The target was REDY-like protein HapK from Thiothrix, and the sequence modelled may be one domain of it.

Target sequence: MAQIIIKYKLKAGVTREQYENWTRTTDYPTMRGLTRVARFVNYRTVRNLLSDAAPTVDYVEFFDIADMDGFLGEDMGSSTVQAVMSEFMQFVDAPEFLIAEEVV

The binder was a nanobody, a single antibody domain of 118 residues, numbered here sequentially along the chain rather than by an antibody scheme.

Starting binder sequence: QVQLVESGGGLVRPGGSLRLSCAASGSTKNLDLSGWYRQAPGKQRELVARIFLNWLATYADSVKGRFTISRDNAKNAVYLQMNSLKPEDTAVYYCNAARAYRGDEEYWGQGTQVTVSS

A model of the two together, with the target as the first chain:
């Protein structure tokens, strides 16, 4: 199963509480409602295990995608996903979008 | 097959603007990534801007705030609006189109010259 992995920091002035409220009320319901999204989880980073440096990202999101070609070609072009992504882009700074496959 | 043809290059003074166009012919149905690259004399080709479909875009740090990439799916065309041009922007600009997933399908234009000089 292929994945989309998204890593980012929050924009200045965006609080953790504000963003995670949006995550629970908008991002999760909308994106988990898509047939091609088998699982969607957002992880807040806590610390570096072996360093005192702050983590380089605030959040890492994982989407388990059943049909990556269909997701990219149909879902990502939909008004539903574009609306959620537009809101997402207002909260986050320099997001990195990775398409990944499991090493089996 | 897909052919990409750039246009809109030319000579412009510093601070000026240009709009590059990239027209695609052939079947572009599966090409969901589009981009503009540039190559200055003696330098390696570098990514300037990339857009996924027609809305999710990213830019090289050196052009952020000055350049805008856009895509018109109805016209099979990709654009690069270049404002506040600097001599450092002088290069041959290439249009690129690719498939994002299992990206073995990729096409390049032949390039258009942009020269920024006083």
């Amino acid at each position: 199963m292929a994945q989309i992995i998204i890593k980012y920091k929050l924009k200045a002035g965006v609080t953790r509480e504000q963003y995670e409220n949006w995550t629970r009320t908008t991002d999760y319901p909308t994106m988990r409602g898509l047939t091609r999204v088998a699982r969607f989880v957002n992880y807040r980073t806590v610390r570096n295990l072996l360093s005192d440096a702050a983590p380089t990202v605030d959040y890492v999101e994982f989407f388990d995608i059943a049909d990556m070609d269909g997701f990219l070609g149909e879902d990502m072009g939909s008004s539903t996903v574009q609306a959620v992504m537009s809101e997402f882009m207002q909260f986050v700074d320099a997001p990195e979008f990775l398409i990944a496959e499991e090493v089996v | 097959q897909v052919q990409l043809v750039e246009s809109g290059g030319g000579l412009v003074r510093p601070g000026g603007s240009l709009r590059l166009s990239c027209a695609a012919s052939g079947s572009t149905k599966n090409l969901d990534l589009s981009g503009w690259y540039r190559q200055a004399p003696g330098k390696q080709r570098e990514l300037v801007a990339r857009i996924f479909l027609n809305w999710l875009a990213t830019y090289a740090d050196s052009v952020k705030g000055r350049f805008t990439i856009s895509r018109d799916n109805a016209k099979n065309a990709v654009y690069l609006q270049m404002n506040s041009l600097k001599p450092e922007d002088t290069a041959v600009y290439y249009c690129n189109a690719a498939r994002a997933y299992r990206g073995d399908e990729e096409y390049w234009g032949q390039g258009t010259q942009v020269t920024v000089s006083s």

The site on the target was built mainly from helical residues between Met68 and Met89, bordered by the strand residues Ala2, Phe97 and Ile99 and by Glu101 in a loop. It was therefore largely greasy, rich in methionine, with acidic groups at Asp69 and Glu101. The starting binder met it through two of its loops. In CDR2, Phe52 packed against target Leu72 and Met76, Leu53 against Met76, and Leu56 against Phe97, while Trp55 packed on Met76, Gln82 and Met85 and hydrogen-bonded to the backbone of Met76. In CDR3, Arg99 formed a salt bridge with Asp69, and Tyr101 lay against Met68, Ile99 and Glu101, with a hydrogen bond to Glu101. Structures and outcomes alike came from computational prediction; nothing was measured. Each step below was compared with the working design, the best predicted binder up to that point.

The first step concerned CDR2. When T58D was introduced into the working design, predicted binding to the target was left essentially unchanged, and the working design stayed as it was. Thr58 of the binder had no steady contact with the target, and neither did Asp58. A residue outside the modelled contact surface would be expected to matter little, even when its charge changes.

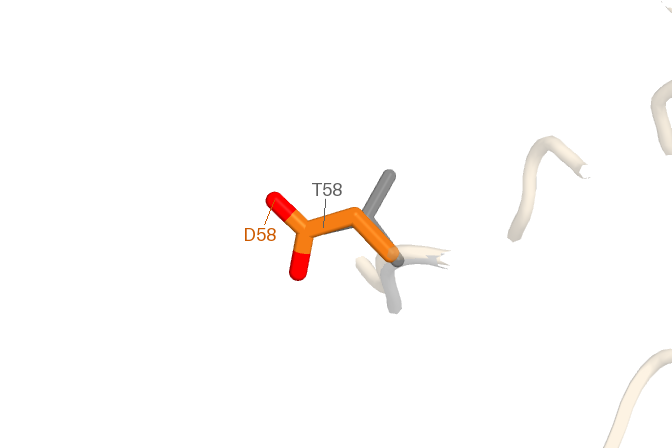
Close-up of T58D, with the old side chain in gray and the new one in orange; no target residue lies close enough to be drawn in blue. Only one of the repeated predictions is pictured each time, with dashes for its possible hydrogen bonds; a bond that most other predictions lack is treated as absent in the text.

The next step joined a CDR2 substitution to one in CDR3, F52P/R99Q. In silico, the variant's affinity declined sharply relative to the working design, which was retained. Phe52 had packed on target Leu72 and Met76, and Arg99 had paired with Asp69. The variant gave no binding pose that could be trusted, so its new contacts cannot be described. Proline lacks phenylalanine's aromatic ring and glutamine lacks arginine's charge, but the pair did not show which loss mattered more.

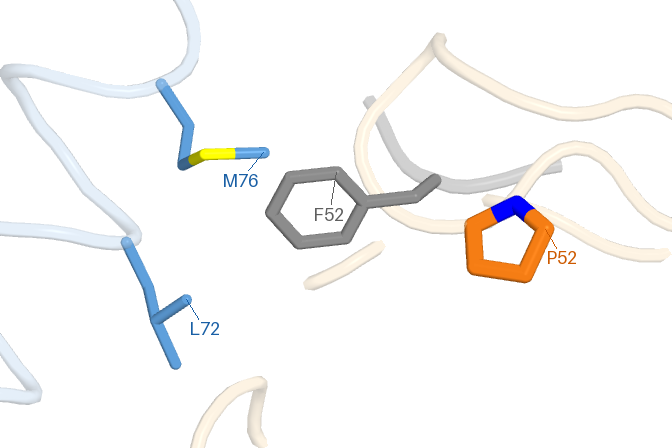
Close-up of F52P beside target residues Leu72 and Met76.

Position 52 changed again in F52V/Y101V, this time together with the CDR3 tyrosine. For this variant, the predicted binding affinity fell by a large margin, and the working design was kept. Val52 made no steady contact, and Val101 kept only the packing on Met68, without Ile99, Glu101 or the hydrogen bond. Leu53 moved its packing from Met76 to Gly73, and the binder's Asp32 came close to target Asp69, an unfavorable meeting of like charges. The loss of two aromatic side chains probably left the greasy surface poorly covered, though their separate shares remained unknown.

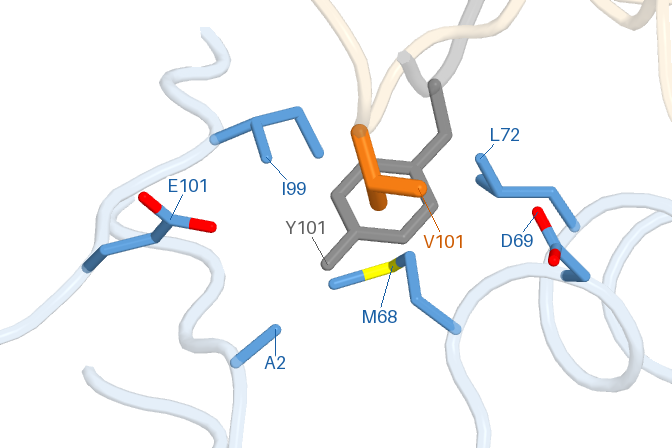
Close-up of Y101V near target residues Met68, Asp69, Ile99 and Glu101.

Y101G then tested the CDR3 position alone. In the event of this substitution, affinity for the target was predicted to decrease, and the working design stood. Tyr101 had packed on Met68, Ile99 and Glu101 and hydrogen-bonded to Glu101; Gly101 only grazed Met68, Leu72 and Ile99. Leu56 also lost Phe97, and Arg99 lost its salt bridge with Asp69. The likeliest reason is that glycine has no side chain with which to replace the tyrosine's packing and hydrogen bond.

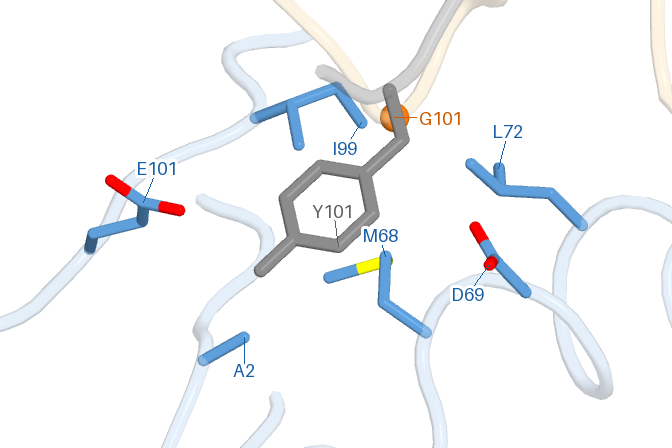
Close-up of Y101G near target residues Met68, Leu72, Ile99 and Glu101.

In CDR2, the substitution L53Y followed. The Tyr53 form of the binder was predicted to grip the target less tightly, so leucine remained in the working design. Leu53 had packed on Met76. The tyrosine side chain instead hydrogen-bonded to the backbone of Leu72 and Gly73, while neighboring Trp55 lost its own hydrogen bond to the backbone of Met76. The new polar contacts apparently did not repay what was lost around Met76.

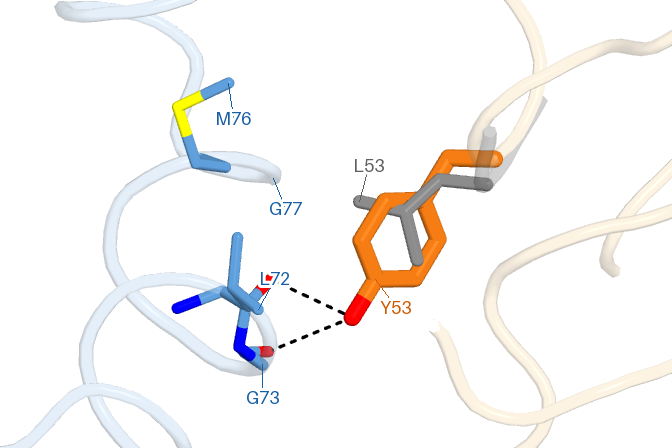
Close-up of L53Y near target residues Leu72, Gly73, Met76 and Gly77.

Two residues along the same loop, W55E replaced an aromatic side chain with an acid. Against the target, this variant was predicted to be a severe regression from the working design, which was not altered. Trp55 had packed on Met76, Gln82 and Met85 and hydrogen-bonded to the backbone of Met76. Glu55 still reached Gln82 and Met85 but lost both contacts with Met76. A charged carboxylate is probably a poor substitute for an aromatic ring between methionines.

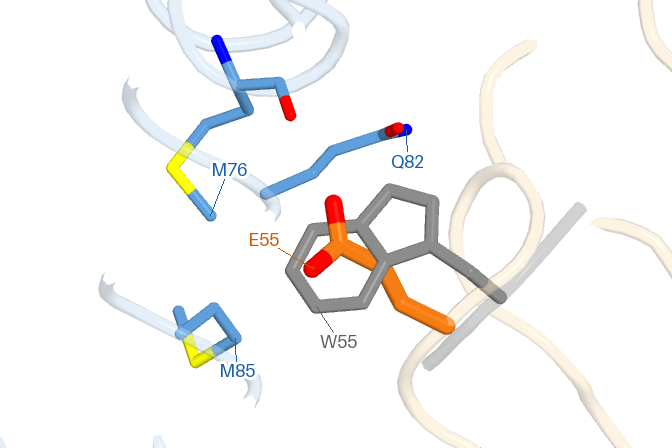
Close-up of W55E near target residues Met76, Gln82 and Met85.

The following step returned to position 52 and paired it with a CDR3 residue, in F52V/R102F. When both substitutions were introduced into the working design, predicted binding weakened, and neither was carried forward. Val52 again lacked steady contact with Leu72 and Met76. Arg102 had only brushed Glu101, and Phe102 made no steady contact at all. Leu56 lost Phe97, and Asp32 again sat near the like-charged Asp69. Valine's smaller side chain offers a plausible reason for part of the decline, but F52V was not tested alone.

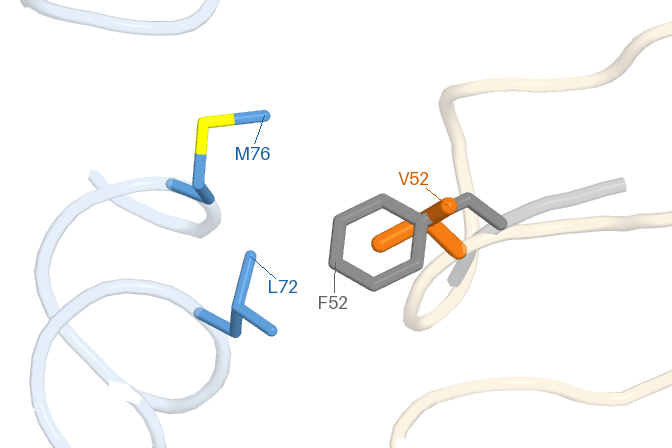
Close-up of F52V beside target residues Leu72 and Met76.

R99T examined the first of the CDR3 contact residues by itself. In silico, the variant's affinity was about on par with that of the working design, and arginine was retained. Arg99 had formed a salt bridge with target Asp69, whereas Thr99 had no steady contact. The modelled salt bridge therefore seemed to contribute little overall, perhaps because burying a charge carries a cost of its own. This also made the loss of Arg99 a less likely main cause of the earlier decline with F52P/R99Q.

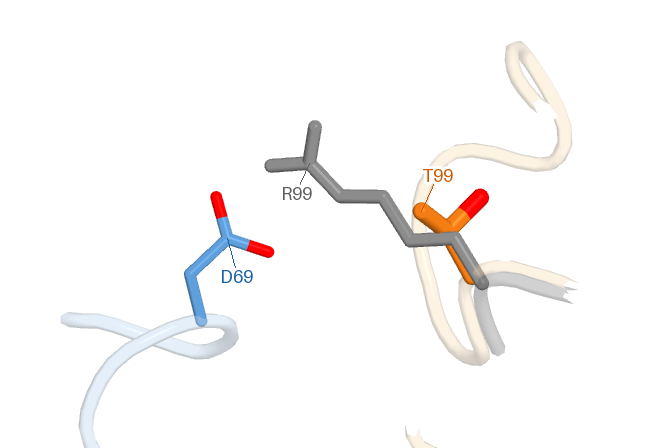
Close-up of R99T beside target residue Asp69.

At position 55 of CDR2, the next substitution was W55Y. For this variant, the predicted binding affinity improved, and Tyr55 entered the working design. Tyrosine kept everything tryptophan had done, packing on Met76, Gln82 and Met85 and hydrogen-bonding to the backbone of Met76. Next to it, Leu56 gained packing on Met85. That extra greasy contact may have helped, but the contacts at position 55 itself were the same and do not explain the gain.

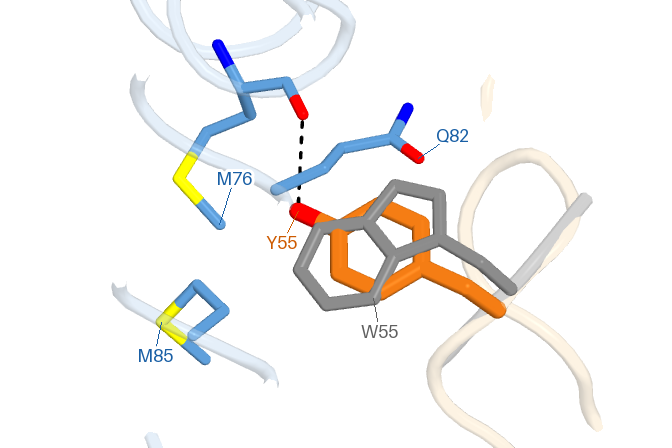
Close-up of W55Y near target residues Met76, Gln82 and Met85.

In the new working design, Tyr101 of CDR3 also packed on target Ala2, alongside Met68, Ile99 and Glu101. In the event of Y101R, affinity for the target was predicted to drop steeply, and tyrosine was kept. Arg101 gained salt bridges with both Asp69 and Glu101 and still packed on Met68, but it lost Ala2 and Ile99, and Arg99 gave up its salt bridge with Asp69. Charge pairing evidently did not compensate in the model, probably because this part of the site also calls for a broad, largely apolar side chain.

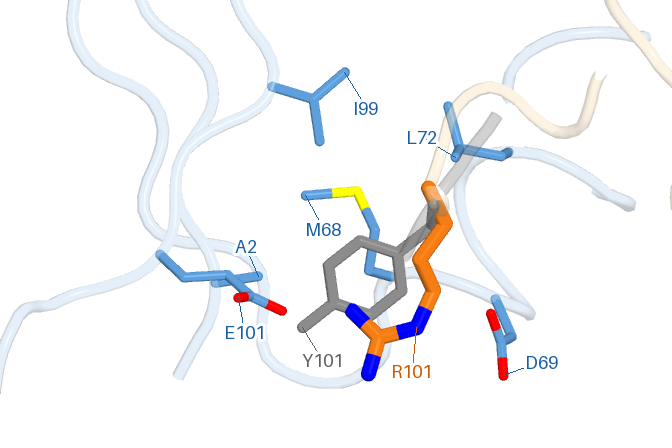
Close-up of Y101R near target residues Ala2, Met68, Asp69, Ile99 and Glu101.

A100W placed a large side chain immediately before that tyrosine. The Trp100 form of the binder was predicted to grip the target far less tightly, and the working design kept its alanine. Ala100 had merely skimmed Leu72 and Ile99, and Trp100 found no steady contact of its own. Around it, Tyr101 shifted toward Asp69 and Leu72, losing Ala2 and its hydrogen bond to Glu101, and Arg99 lost its salt bridge. The bulk of tryptophan most likely displaced the useful neighboring tyrosine.

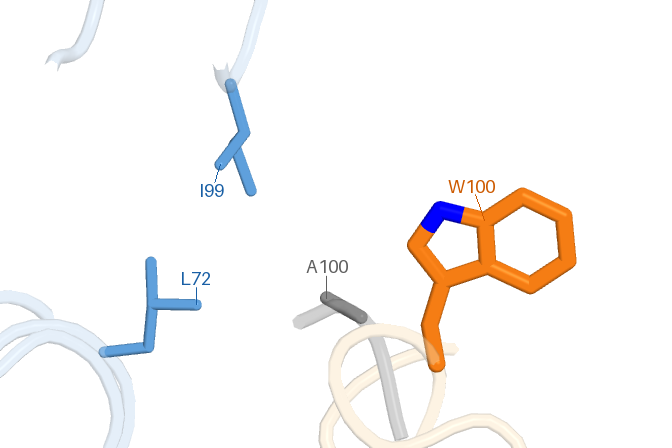
Close-up of A100W near target residues Leu72 and Ile99.

The same two neighboring positions changed together in A100V/Y101F. Against the target, this variant was predicted to be a marked regression from the working design, which carried on unchanged. Val100 gained packing on Leu72 and Ile99, and Phe101 kept the packing of Tyr101 on Ala2, Met68, Ile99 and Glu101. Phenylalanine has no hydroxyl group, however, and the hydrogen bond to Glu101 disappeared, as did the salt bridge from Arg99. The missing hydrogen bond may have contributed, but the contacts hardly account for so large a decline, and the two substitutions were not separated.

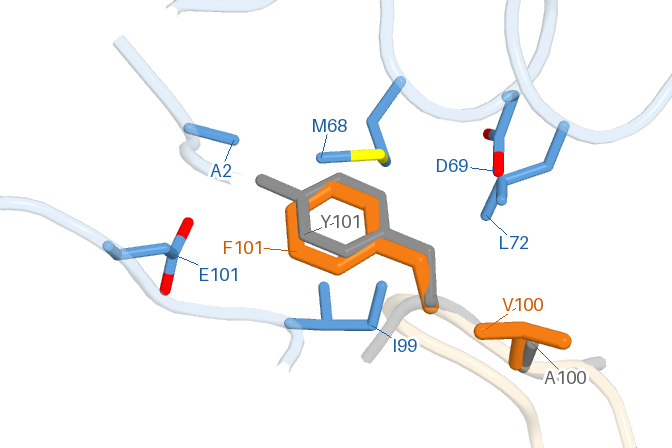
Close-up of A100V/Y101F near target residues Ala2, Met68, Leu72, Ile99 and Glu101.

D32Y/L53H altered CDR1 and CDR2 at once. When the pair was introduced into the working design, predicted binding improved, and both substitutions were carried forward. Asp32 had barely met Leu72; Tyr32 hydrogen-bonded to Asp69 and packed on Leu72 and Gly73. Leu53 had packed on Met76; His53 kept that packing, added Gly73 and Gly77, and used its side chain to hydrogen-bond to the backbone of Leu72 and Gly77. Tyr101 also gained packing on Asp69. Removing an acid from the neighborhood of Asp69 probably helped, although the pair did not reveal how the gain was shared.

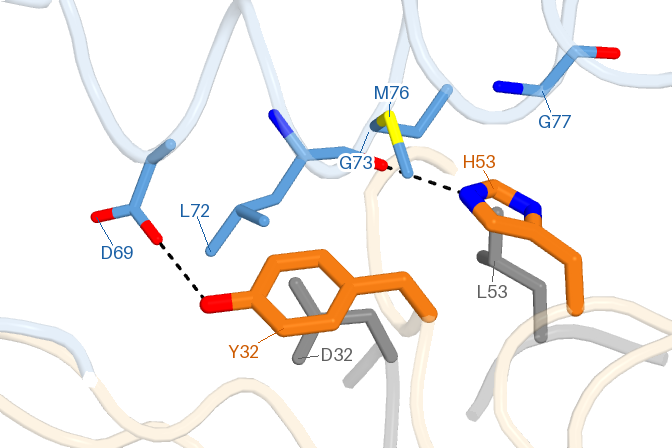
Close-up of D32Y/L53H near target residues Asp69, Leu72, Gly73, Met76 and Gly77.

The new histidine was then replaced in H53T. In silico, this variant's affinity fell far below that of the working design, so His53 stayed. Thr53 kept none of the histidine's packing on Gly73, Met76 and Gly77, nor its hydrogen bonds to the backbone of Leu72 and Gly77. Tyr32 lost its hydrogen bond to Asp69, and Tyr101 its packing there. Threonine is smaller and has no ring, which probably left it unable to fill the histidine's place.

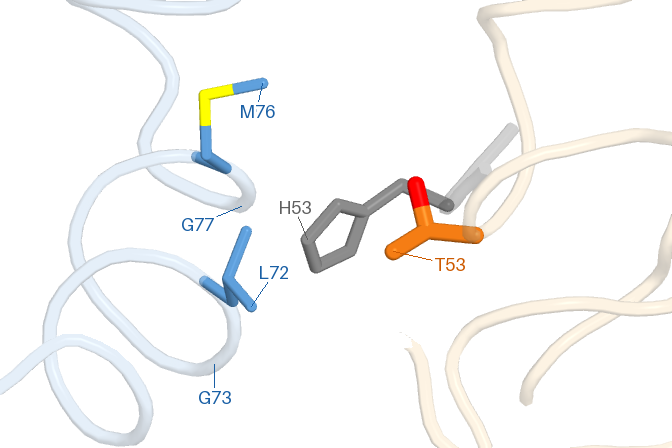
Close-up of H53T near target residues Leu72, Gly73, Met76 and Gly77.

Y55L/L56S changed two adjacent CDR2 residues. For this variant, the predicted binding affinity collapsed, and the working design was retained. Tyr55 had packed on Gln82 and Met85 and hydrogen-bonded to the backbone of Met76, while Leu56 had packed on Met89 and Phe97. No reliable pose emerged for the variant, so the new contacts are unknown. Leucine cannot make tyrosine's side-chain hydrogen bond, and serine is small and polar for a greasy pocket, but the blame cannot be divided between them.

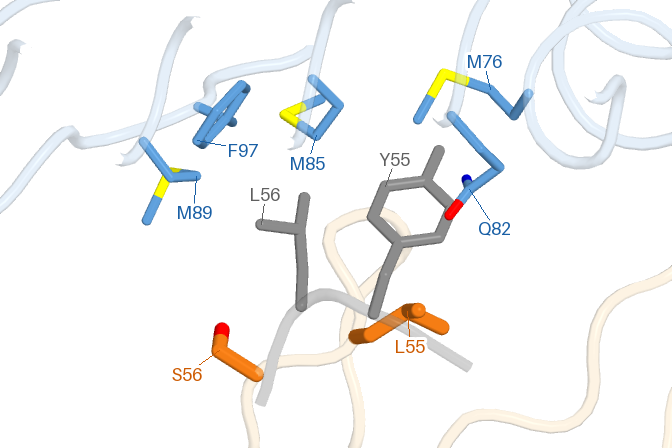
Close-up of Y55L/L56S near target residues Met76, Gln82, Met85, Met89 and Phe97.

K29P/L56V combined a CDR1 substitution with another at position 56. In the event of this pair, affinity for the target was predicted to decrease greatly, and neither substitution was adopted. Lys29 had come only marginally near Glu74, whereas Leu56 had packed on Met89 and Phe97. Once more the model was not confident of any binding arrangement. Valine is slightly smaller than leucine, which alone seems a thin explanation for so large a fall, and the contacts do not settle the matter.

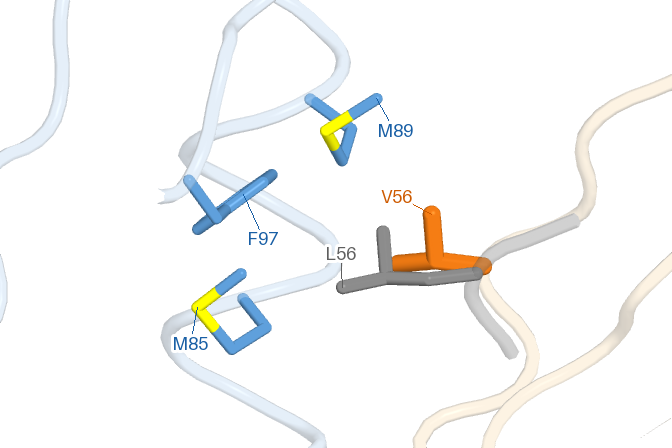
Close-up of L56V, laid onto the earlier design's pose, near target residues Met85, Met89 and Phe97.

H53F/Y55H exchanged ring-bearing side chains within CDR2. The doubly substituted binder was predicted to grip the target much less tightly, and His53 and Tyr55 both remained. They had supplied packing along Gly73, Met76, Gly77, Gln82 and Met85, together with side-chain hydrogen bonds to the backbone of Leu72, Gly77 and Met76. The variant's pose was too uncertain to show what replaced them. Phenylalanine cannot form histidine's hydrogen bonds, which may be part of the reason, but the effect of Y55H was not isolated.

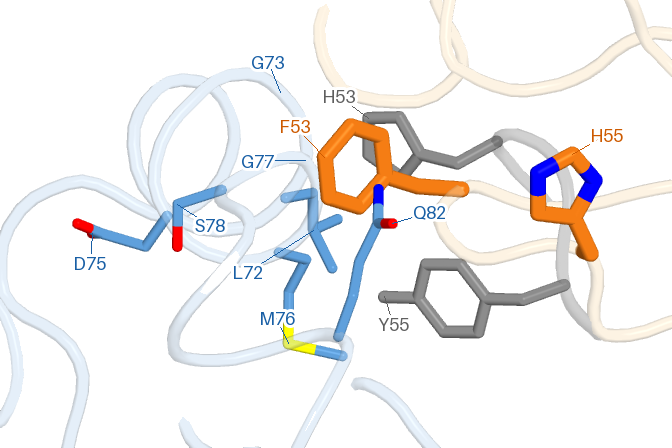
Close-up of H53F/Y55H, laid onto the earlier design's pose, near target residues Leu72, Gly73, Met76, Gly77 and Gln82.

Positions 53 and 56 were next changed together in H53Q/L56V. Against the target, the variant was predicted to be a regression from the working design, which was left as it stood. The side chain of Gln53 still hydrogen-bonded to the backbone of Leu72, and now to that of Gly73, but the packing on Gly73, Met76 and Gly77 was gone. Val56 made only slight contact with Met85 and Phe97 and lost Met89, and Tyr101 no longer packed on Asp69. Reduced packing by the two new side chains is the probable reason, with their shares unresolved.

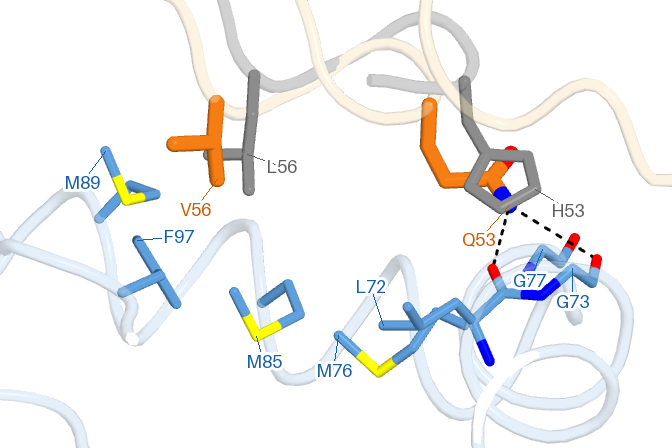
Close-up of H53Q/L56V near target residues Leu72, Gly73, Met76, Gly77, Met89 and Phe97.

A100S returned to the CDR3 residue beside Tyr101. When it was introduced into the working design, predicted binding improved, and Ser100 was carried forward. Ala100 had by then no steady contact, and Ser100 touched Asp69 only lightly. The backbone of Tyr101 gained a hydrogen bond to Asp69, and Asn30 in CDR1 packed on Gly73, while Tyr101 gave up its packing on Ala2 and Glu101. Serine is small and polar, which may suit the space beside an acid, but the mixed exchange of contacts explains the gain only in part.

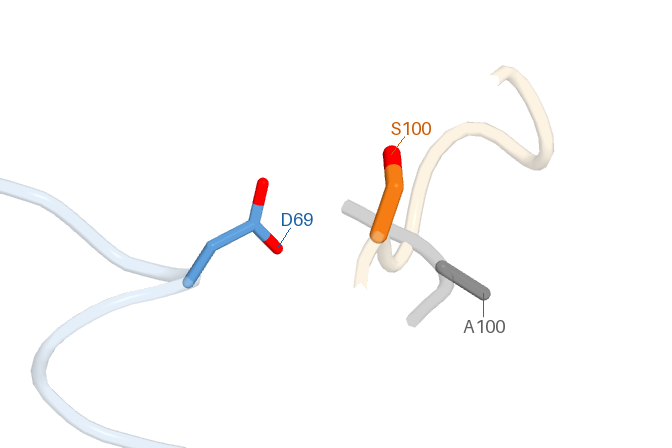
Close-up of A100S beside target residue Asp69, with the old binder laid onto the new pose.

The best design overall was thus the starting nanobody carrying D32Y, L53H, W55Y and A100S, and it was predicted to bind far better than the start.

Final binder sequence: QVQLVESGGGLVRPGGSLRLSCAASGSTKNLYLSGWYRQAPGKQRELVARIFHNYLATYADSVKGRFTISRDNAKNAVYLQMNSLKPEDTAVYYCNAARSYRGDEEYWGQGTQVTVSS

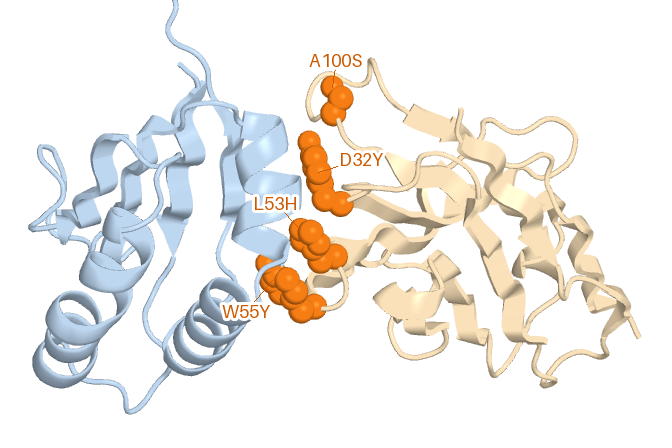
The whole final complex, with the target in pale blue, the binder in pale orange, and the side chains that differ from the starting design as orange spheres.

Taken together, the predictions favored a binder that covers the methionine-rich helical surface with aromatic and greasy side chains and meets the exposed backbone and acids with well-placed polar groups. At position 55 they favored tyrosine, which packed on Gln82 and Met85 and bonded to the backbone of Met76; tryptophan was workable, and glutamate was strongly disfavored. Position 53 favored histidine, able both to pack and to hydrogen-bond, over threonine. Phe52 and Leu56 appeared to be worth keeping against Leu72 and Met76 and against Met89 and Phe97, respectively, although every replacement there was tested alongside another substitution.

In CDR3, Tyr101 was the position to protect. Glycine and arginine each failed there alone, so neither a missing side chain nor charge pairing by itself was enough. Beside it, position 100 favored a small residue, with serine preferred and tryptophan strongly disfavored. Near Asp69, Tyr32 looked better suited than an acid, though its benefit was never separated from that of His53. Arg99 seemed dispensable despite its salt bridge, whereas Arg102, which paired with Glu101 in the final model, was replaced only in company and remains an open case. What the predictions advised against was acid near Asp69, bulk beside Tyr101, and the exchange of broad packing for isolated polar contacts.